Sequence changes in a nanobody against general stress protein CsbD

The target is general stress protein CsbD from Burkholderiales: MKEADMATIEDGEKWAAMQADWQAVNQESHTARFRVMQAFIKSAAGEGSGPTTGQLELAEKLEQAADEKRRAMDEFVKKVFGVEALS

The starting nanobody, numbered sequentially like the target, is: DVQLVESGGGLVQPGGSLRLSCAASGFTDRIAAMGWFRQAPGKEREFIGAIFVRLGSTFYAVSVKGRFTISRDNSKNTLYLQMNSLRPEDTAVYYCAALAQTPKGSNSPPTYWGQGTLVTVSS

Computed backbone of the complex, before any changes:
């Protein structure tokens, strides 16, 4: 059974680079969100003052950046494969 | 300010299920995260799970993962805790908490707490 329509080798390499870029930002986002939650949990136990405004802002910015990269990957797929199966 | 009111606590048999609600009111547009905590008599408050309001990401304590589910209805500003396969050790007062971002000038957003709702799992 066919896994997917084939793109050029160059398109596959571009995709892999975009995916690696997204994964790097996504990892940073996960780390930032985890730090916010650990601070929240510690504060509830009476240990510390909770996450800072800066930590909350960083987590939000990184998640937004990861979403932007994911959307760019989706647009790349549409451009290269002409995918509109979800019309 | 943000006000939180928990409801849905009660007496349930082991193995049973219960759904808790936490209704948020006030300046709810500034809530960044909400969570559930519990405290059994004579014990420290324990984290159960939390959700990022905007992103919907959830986090759970290992002790409840797979048994408890957090969800939120944005249209009603209500946080839910679905508790399944309840055990006597789940007996506690359950608290809702919210982290709300403040205007400029604050380095640490305040945490708002509800009054709690009692869950008793009788053996």
């Amino acid at each position: 059974m066919k896994e997917a329509d084939m793109a050029t080798i160059e398109d596959g390499e571009k995709w892999a680079a975009m995916q690696a870029d997204w994964q790097a930002v996504n990892q940073e986002s996960h780390t930032a969100r985890f730090r916010v939650m650990q601070a929240f949990i510690k504060s509830a136990a009476g240990e510390g003052s909770g996450p800072t405004t800066g930590q909350l802002e960083l987590a939000e910015k990184l998640e937004q950046a990861a979403d932007e990269k994911r959307r760019a990957m989706d647009e790349f797929v549409k451009k290269v494969f002409g995918v509109e199966a979800l019309s | 300010d943000v006000q939180l009111v928990e409801s849905g606590g009660g007496l349930v048999q082991p193995g049973g299920s219960l759904r808790l609600s936490c209704a948020a009111s006030g300046f709810t547009d500034r809530i960044a995260a909400m969570g559930w905590f519990r405290q059994a008599p004579g014990k420290e408050r324990e984290f159960i799970g939390a959700i990022f309001v905007r992103l919907g990401s959830t986090f759970y304590a290992v002790s409840v993962k797979g048994r408890f589910t957090i969800s939120r209805d944005n249209s009603k500003n209500t946080l839910y805790l679905q508790m399944n396969s309840l055990r006597p050790e789940d007996t506690a007062v359950y608290y809702c908490a919210a982290l709300a971002q403040t205007p400029k000038g604050s380095n640490s957003p305040p945490t708002y707490w509800g009054q709690g709702t009692l869950v008793t799992v009788s053996s």

All structures and outcomes here are computed predictions, untested by experiment.

Is the binder's CDR3 substitution A97L a help, a hindrance, or neither for predicted binding? Neither, really. The alanine rests against target F40, while the leucine variant cannot be placed with confidence. The extra bulk brings no evident benefit, and the starting sequence remains the working design.

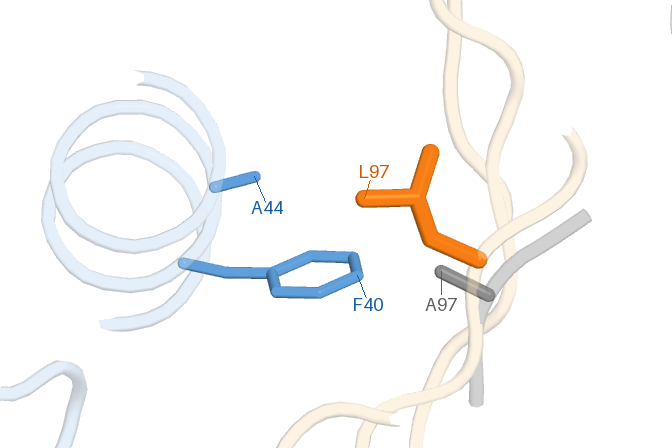
A97L beside target F40 and A44, with the old side chain gray, the new one orange and target residues blue. Throughout, dashed lines are the polar contacts of just the one model drawn; the text follows the consensus of the predictions, so the two can differ.

Weaker or stronger: the binder with G35Q+F52Y+R54F+L99T? Weaker, by prediction, so it is dropped. In the working design, binder G35 grazes target F40, binder F52 lies against target R33, V36 and M37, and binder L99 meets target F40 and P51. Binder R54 forms a salt bridge with target E60, which phenylalanine cannot do. That loss may matter, but with four substitutions and no reliable pose, the cause stays open.

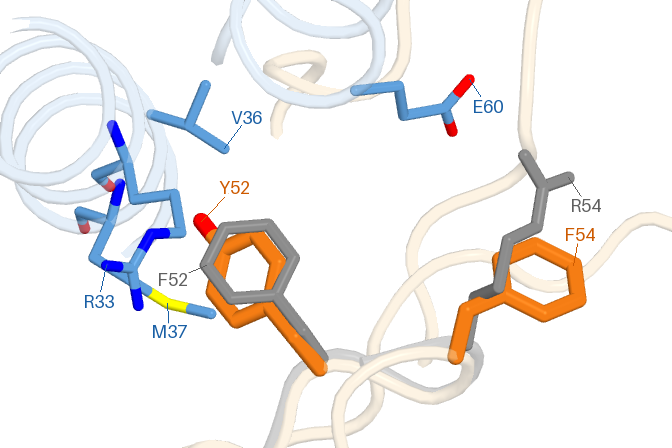
F52Y+R54F laid onto the earlier pose, near target R33, V36, M37 and E60.

What does L99V+S108P, in CDR3, do to predicted affinity? It lowers it, and the pair is discarded. Binder S108 only brushes target S49, P51 and T53, whereas binder L99 packs against target F40 and P51. The new contacts are uncertain: valine may be too short to reach that greasy patch, or proline may bend the loop.

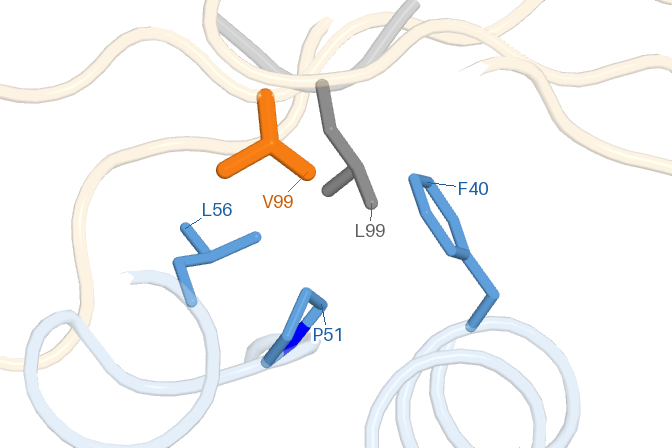
L99V near target F40, P51 and L56.

What is the verdict on G35W, in CDR1: help, hindrance or neither? A predicted hindrance, so glycine stays. It sits at the edge of contact with target F40, and the tryptophan variant has no dependable pose. There is probably too little room here for a large ring.

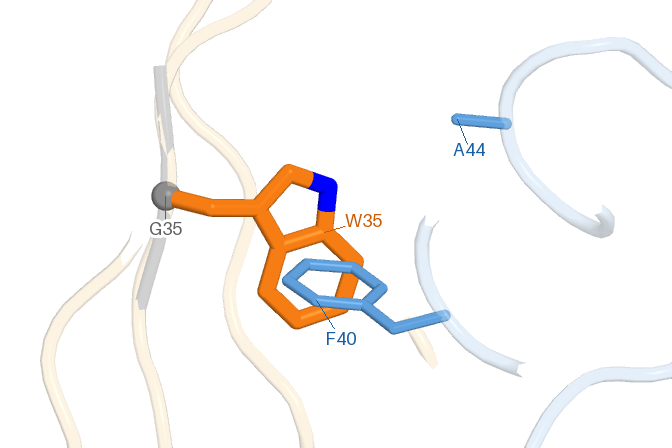
G35W laid onto the earlier pose, beside target F40 and A44.

Is the binder weaker or stronger with L99N? It is predicted to be weaker, and leucine is retained. The variant's placement is uncertain, but this time position 99 changes alone. Asparagine is near leucine in size yet polar, which suggests that target F40 and P51 prefer a hydrophobic partner.

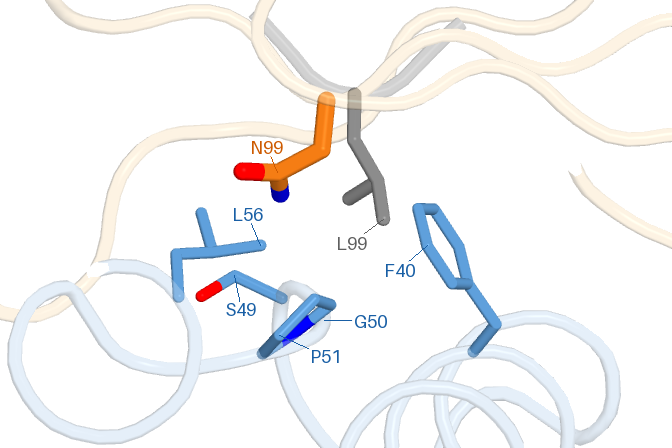
L99N near target F40, P51 and L56.

What happens to predicted affinity with M34T+F59I? It falls, and neither substitution is kept. Binder M34, in CDR1, hardly reaches target F40, while binder F59, in CDR2, covers target R33 and M37. Isoleucine may lack the ring's reach, or threonine may disturb the nanobody's core; no trustworthy pose settles the matter.

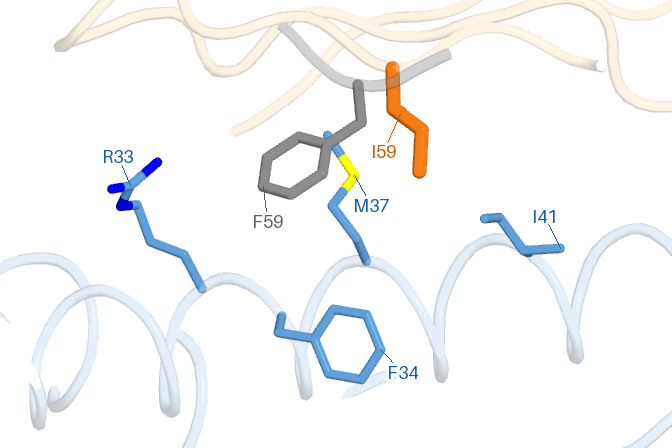
F59I near target R33, F34, M37 and I41.

Does A50V+I51V+F52Y+Q101K help, hinder or do neither? It hinders predicted binding and is set aside. In CDR2, A50 and F52 both lean on target M37, while binder I51 has no steady partner. In CDR3, Q101 hydrogen-bonds to target E60. Lysine could in principle pair with that glutamate, but the variant does not dock convincingly, and no single substitution can be blamed.

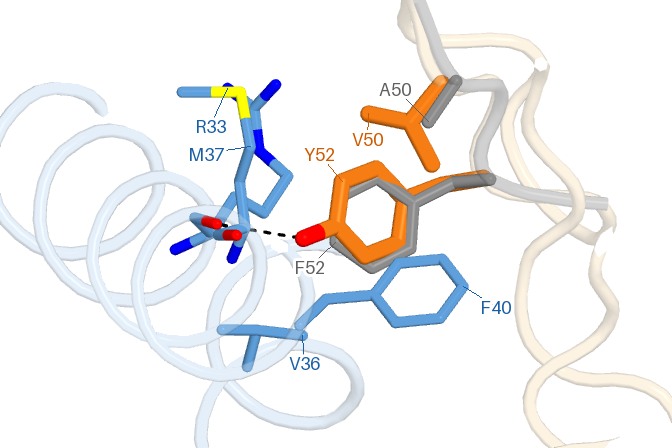
A50V+F52Y near target R33, V36, M37 and F40.

Weaker or stronger: the binder with A32F, in CDR1? Far stronger in the prediction, and this becomes the working design. Alanine scarcely reaches target L56, whereas phenylalanine packs against it. Binder L99 now meets that leucine too, and binder Q101 gains a hydrogen bond to target T53, although binder A97 leaves target F40. The ring seems to fill a hydrophobic gap and help CDR3 settle.

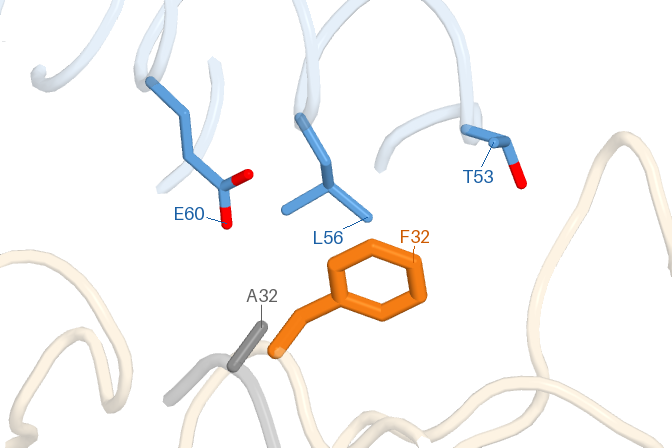
A32F beside target T53, L56 and E60.

What does R54K+L55Y, in CDR2, do to predicted affinity? It raises it, and both substitutions carry forward. Binder position 54 trades its salt bridge with target E60 for a glancing touch. Binder L55 lies on target R33, E60 and E63, while the tyrosine reaches along the helix to E63, Q64 and D67. Binder S57 also gains packing against target R33 and a hydrogen bond to target E63. These gains may outweigh the lost bridge, though neither substitution is tested alone.

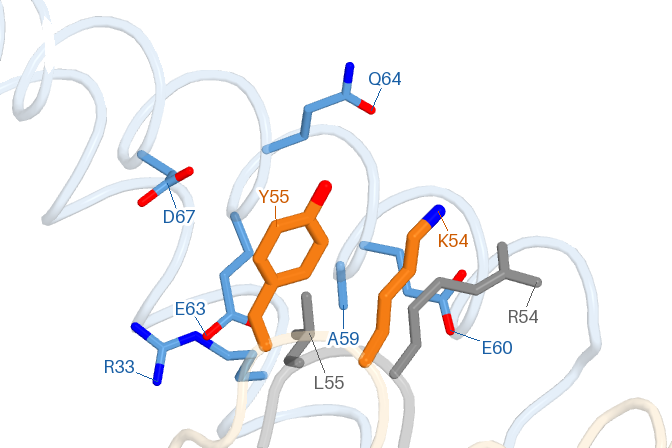
R54K+L55Y near target R33, E60, E63, Q64 and D67.

Is P109F, in CDR3, a help, a hindrance or neither? A large hindrance to predicted binding, so proline stays. It nestles against target T52, T53 and L56, and phenylalanine keeps only the last two. Binder Q101 loses its hydrogen bond to target T53, although binder F32 gains contact with target E60. The compact, rigid proline probably fits the loop to this part of the target.

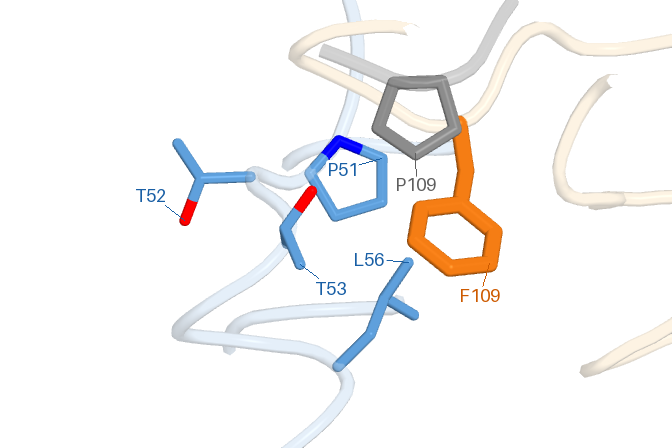
P109F beside target P51, T52, T53 and L56.

Does R30S+Y55L+N107D+T111I make the binder weaker or stronger? Far weaker, as modelled, and the variant is rejected. Beforehand, binder R30 skims target E57 and E60, binder Y55 covers target E63, Q64 and D67, and binder T111 meets target F40. Binder N107 shares a backbone hydrogen bond with target T53, which aspartate could also make. With no reliable new pose, the contacts do not explain the size of the drop.

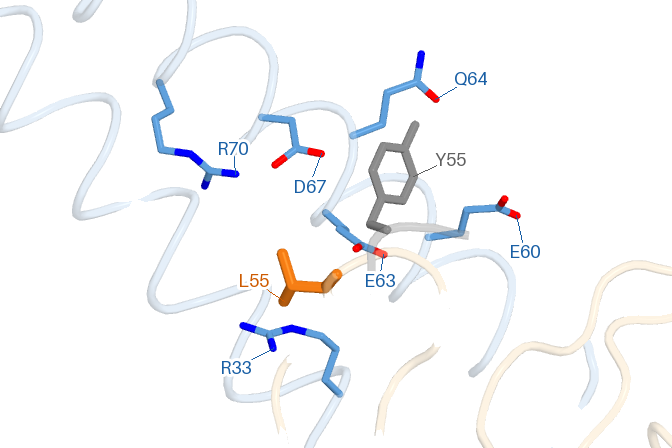
Y55L near target R33, E63, Q64 and D67.

How does A33G+F52D+Y55L+S108T affect predicted affinity? It raises it, and all four enter the working design. The pose shifts. Binder F52 packs against target R33, V36 and M37; the aspartate keeps the methionine contact and forms a salt bridge with the arginine. Binder position 55, now leucine, moves from target E63, Q64 and D67 to H30 and R33. Binder G33 lightly touches target M37 and F40, where alanine has no steady contact, and binder position 108 brushes target T53 instead of S49 and P51.

Meanwhile, binder F32 spreads onto target R33, V36 and M37, while binder F37, A50 and S57 lose their packing against target F40, M37 and R33, respectively. Removing the ring at binder position 52 plausibly makes room for F32 while adding a charge pair, but the credit belongs to the whole set.

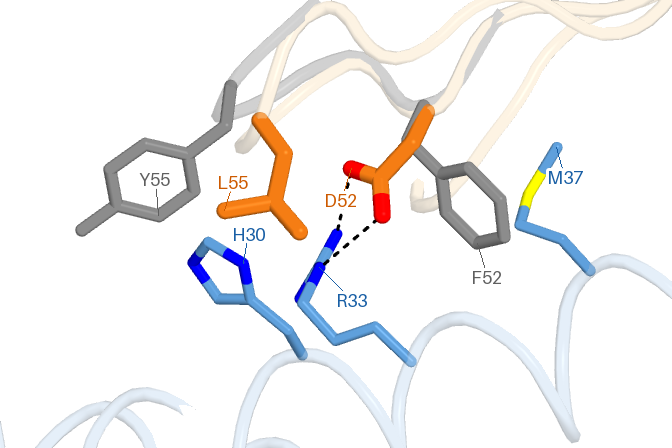
F52D+Y55L near target H30, R33 and M37, with the old binder laid onto the new pose.

Help, hindrance or neither: G33A+L99F+T102R+P109Y? A predicted hindrance, and it goes no further. The pose shifts again, with binder A33 now resting on target M37. Binder F99 keeps target F40 but swaps P51 for A44, and binder R102 loses threonine's hydrogen bond and packing with target T53. Binder Y109 keeps target P51 but leaves T52, T53 and L56 for F40, S43 and G50. The larger side chains may together pry CDR3 away from target T53.

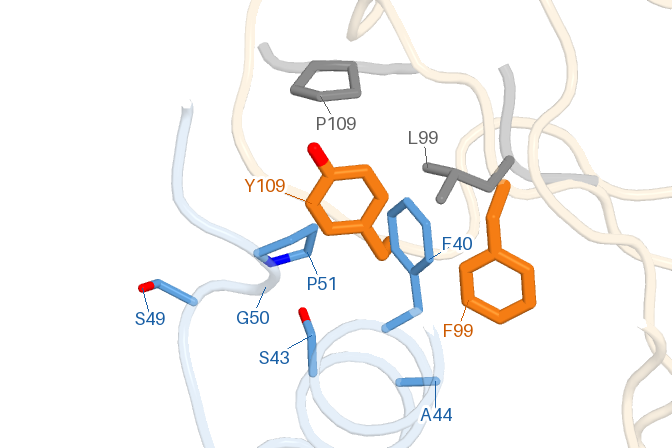
L99F+P109Y near target F40, S43, A44 and P51, with the old binder laid onto the new pose.

Weaker or stronger: the binder with G35V+I51M+D52R+L55V? Far weaker by prediction, so the working design stands. Binder G35 and I51 only graze target F40 and M37, respectively, while binder D52 and L55 both engage target R33. The variant's pose is unresolved, but arginine would replace a salt bridge with two facing positive charges. Crowding at binder position 35 may contribute too.

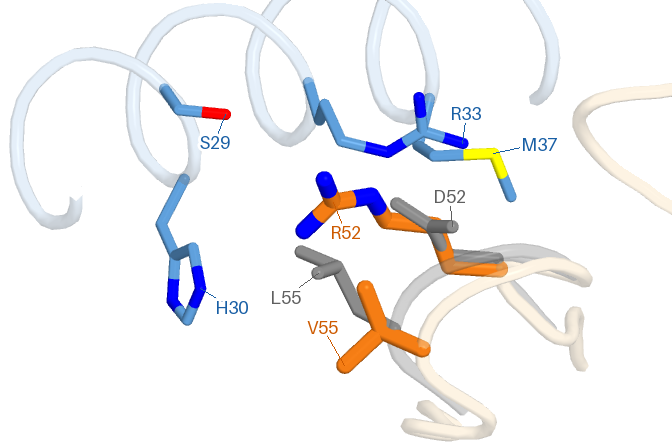
D52R+L55V laid onto the earlier pose, near target H30, R33 and M37.

What does F32Y+M34L do to predicted affinity? It lowers it, and the pair is left behind. Binder F32 packs against target R33, V36, M37, L56 and A59. Tyrosine makes backbone-mediated hydrogen bonds with target R33 and L56, but packs only on L56. Binder position 34 grazes target F40 either way. Binder R30 gains a salt bridge with target E63 but nears the like-charged target R33, and binder P109 loses target T53. The new polar contacts apparently do not repay the lost packing.

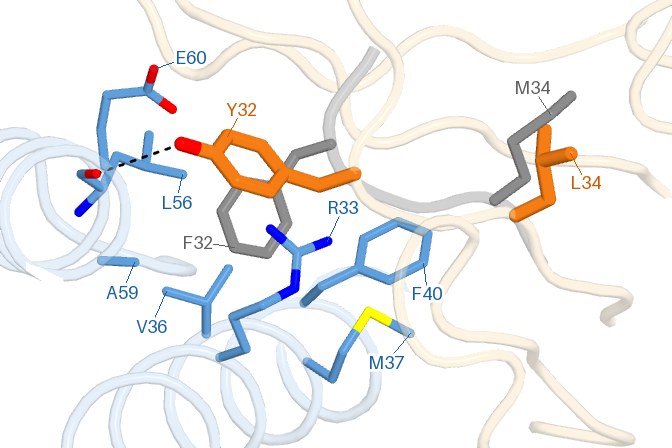
F32Y+M34L near target R33, V36, M37, F40 and L56.

Is F32Y+T102R a help, a hindrance or neither? A hindrance in the prediction, and it is not adopted. Binder R102 here preserves threonine's hydrogen bond and packing with target T53. Binder Y32 hydrogen-bonds to target R33 but gives up M37 and A59, and binder P109 loses target T52 and T53. Both tyrosine variants suggest that a hydroxyl suits this largely hydrophobic site poorly, though neither isolates it.

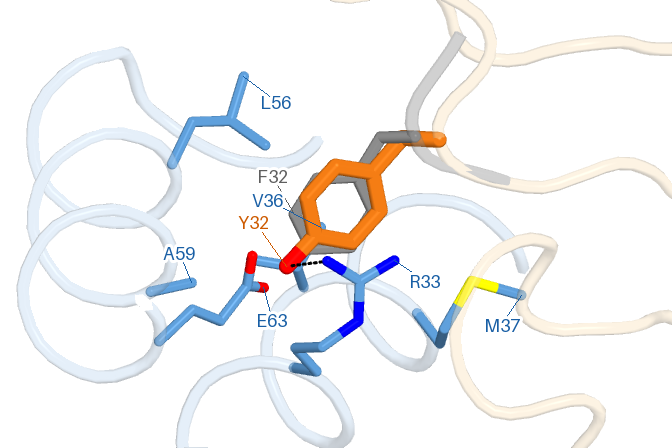
F32Y near target R33, V36, M37, L56 and A59.

The best design carries A32F+A33G+F52D+R54K+S108T and is predicted to bind far better than the start, in a confidently modelled pose: DVQLVESGGGLVQPGGSLRLSCAASGFTDRIFGMGWFRQAPGKEREFIGAIDVKLGSTFYAVSVKGRFTISRDNSKNTLYLQMNSLRPEDTAVYYCAALAQTPKGSNTPPTYWGQGTLVTVSS

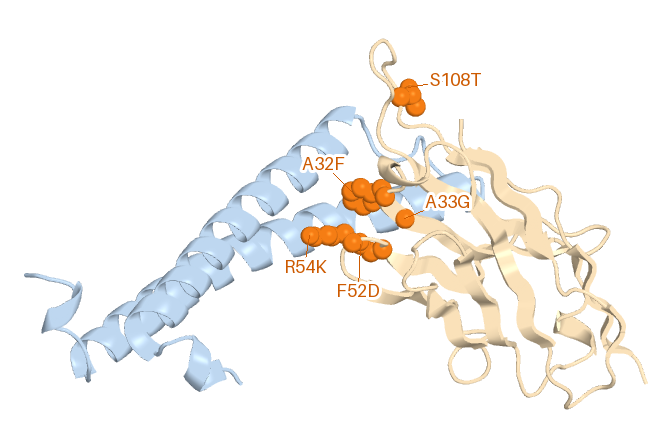
The final complex, with the target pale blue, the binder pale orange and side chains that differ from the start as orange spheres.

Against this target, the predictions most clearly favor phenylalanine at binder position 32, between the helices carrying target V36 and L56. In CDR2, they favor a set in which D52 and K54 pair with target R33 and E63, respectively, and binder F59 covers target F34, M37 and I41. In CDR3, they favor leucine at 99 against target F40 and P51, compact proline at 109, and hydrogen bonds from binder T102 and the N107 backbone to target T53. The aromatic framework residues F37, F47 and W113 cover target I41, A44 and A45. The predictions argue against bulk at binder positions 35 and 109, a polar residue at 99 and, more tentatively, tyrosine at 32 or a positive charge at 52.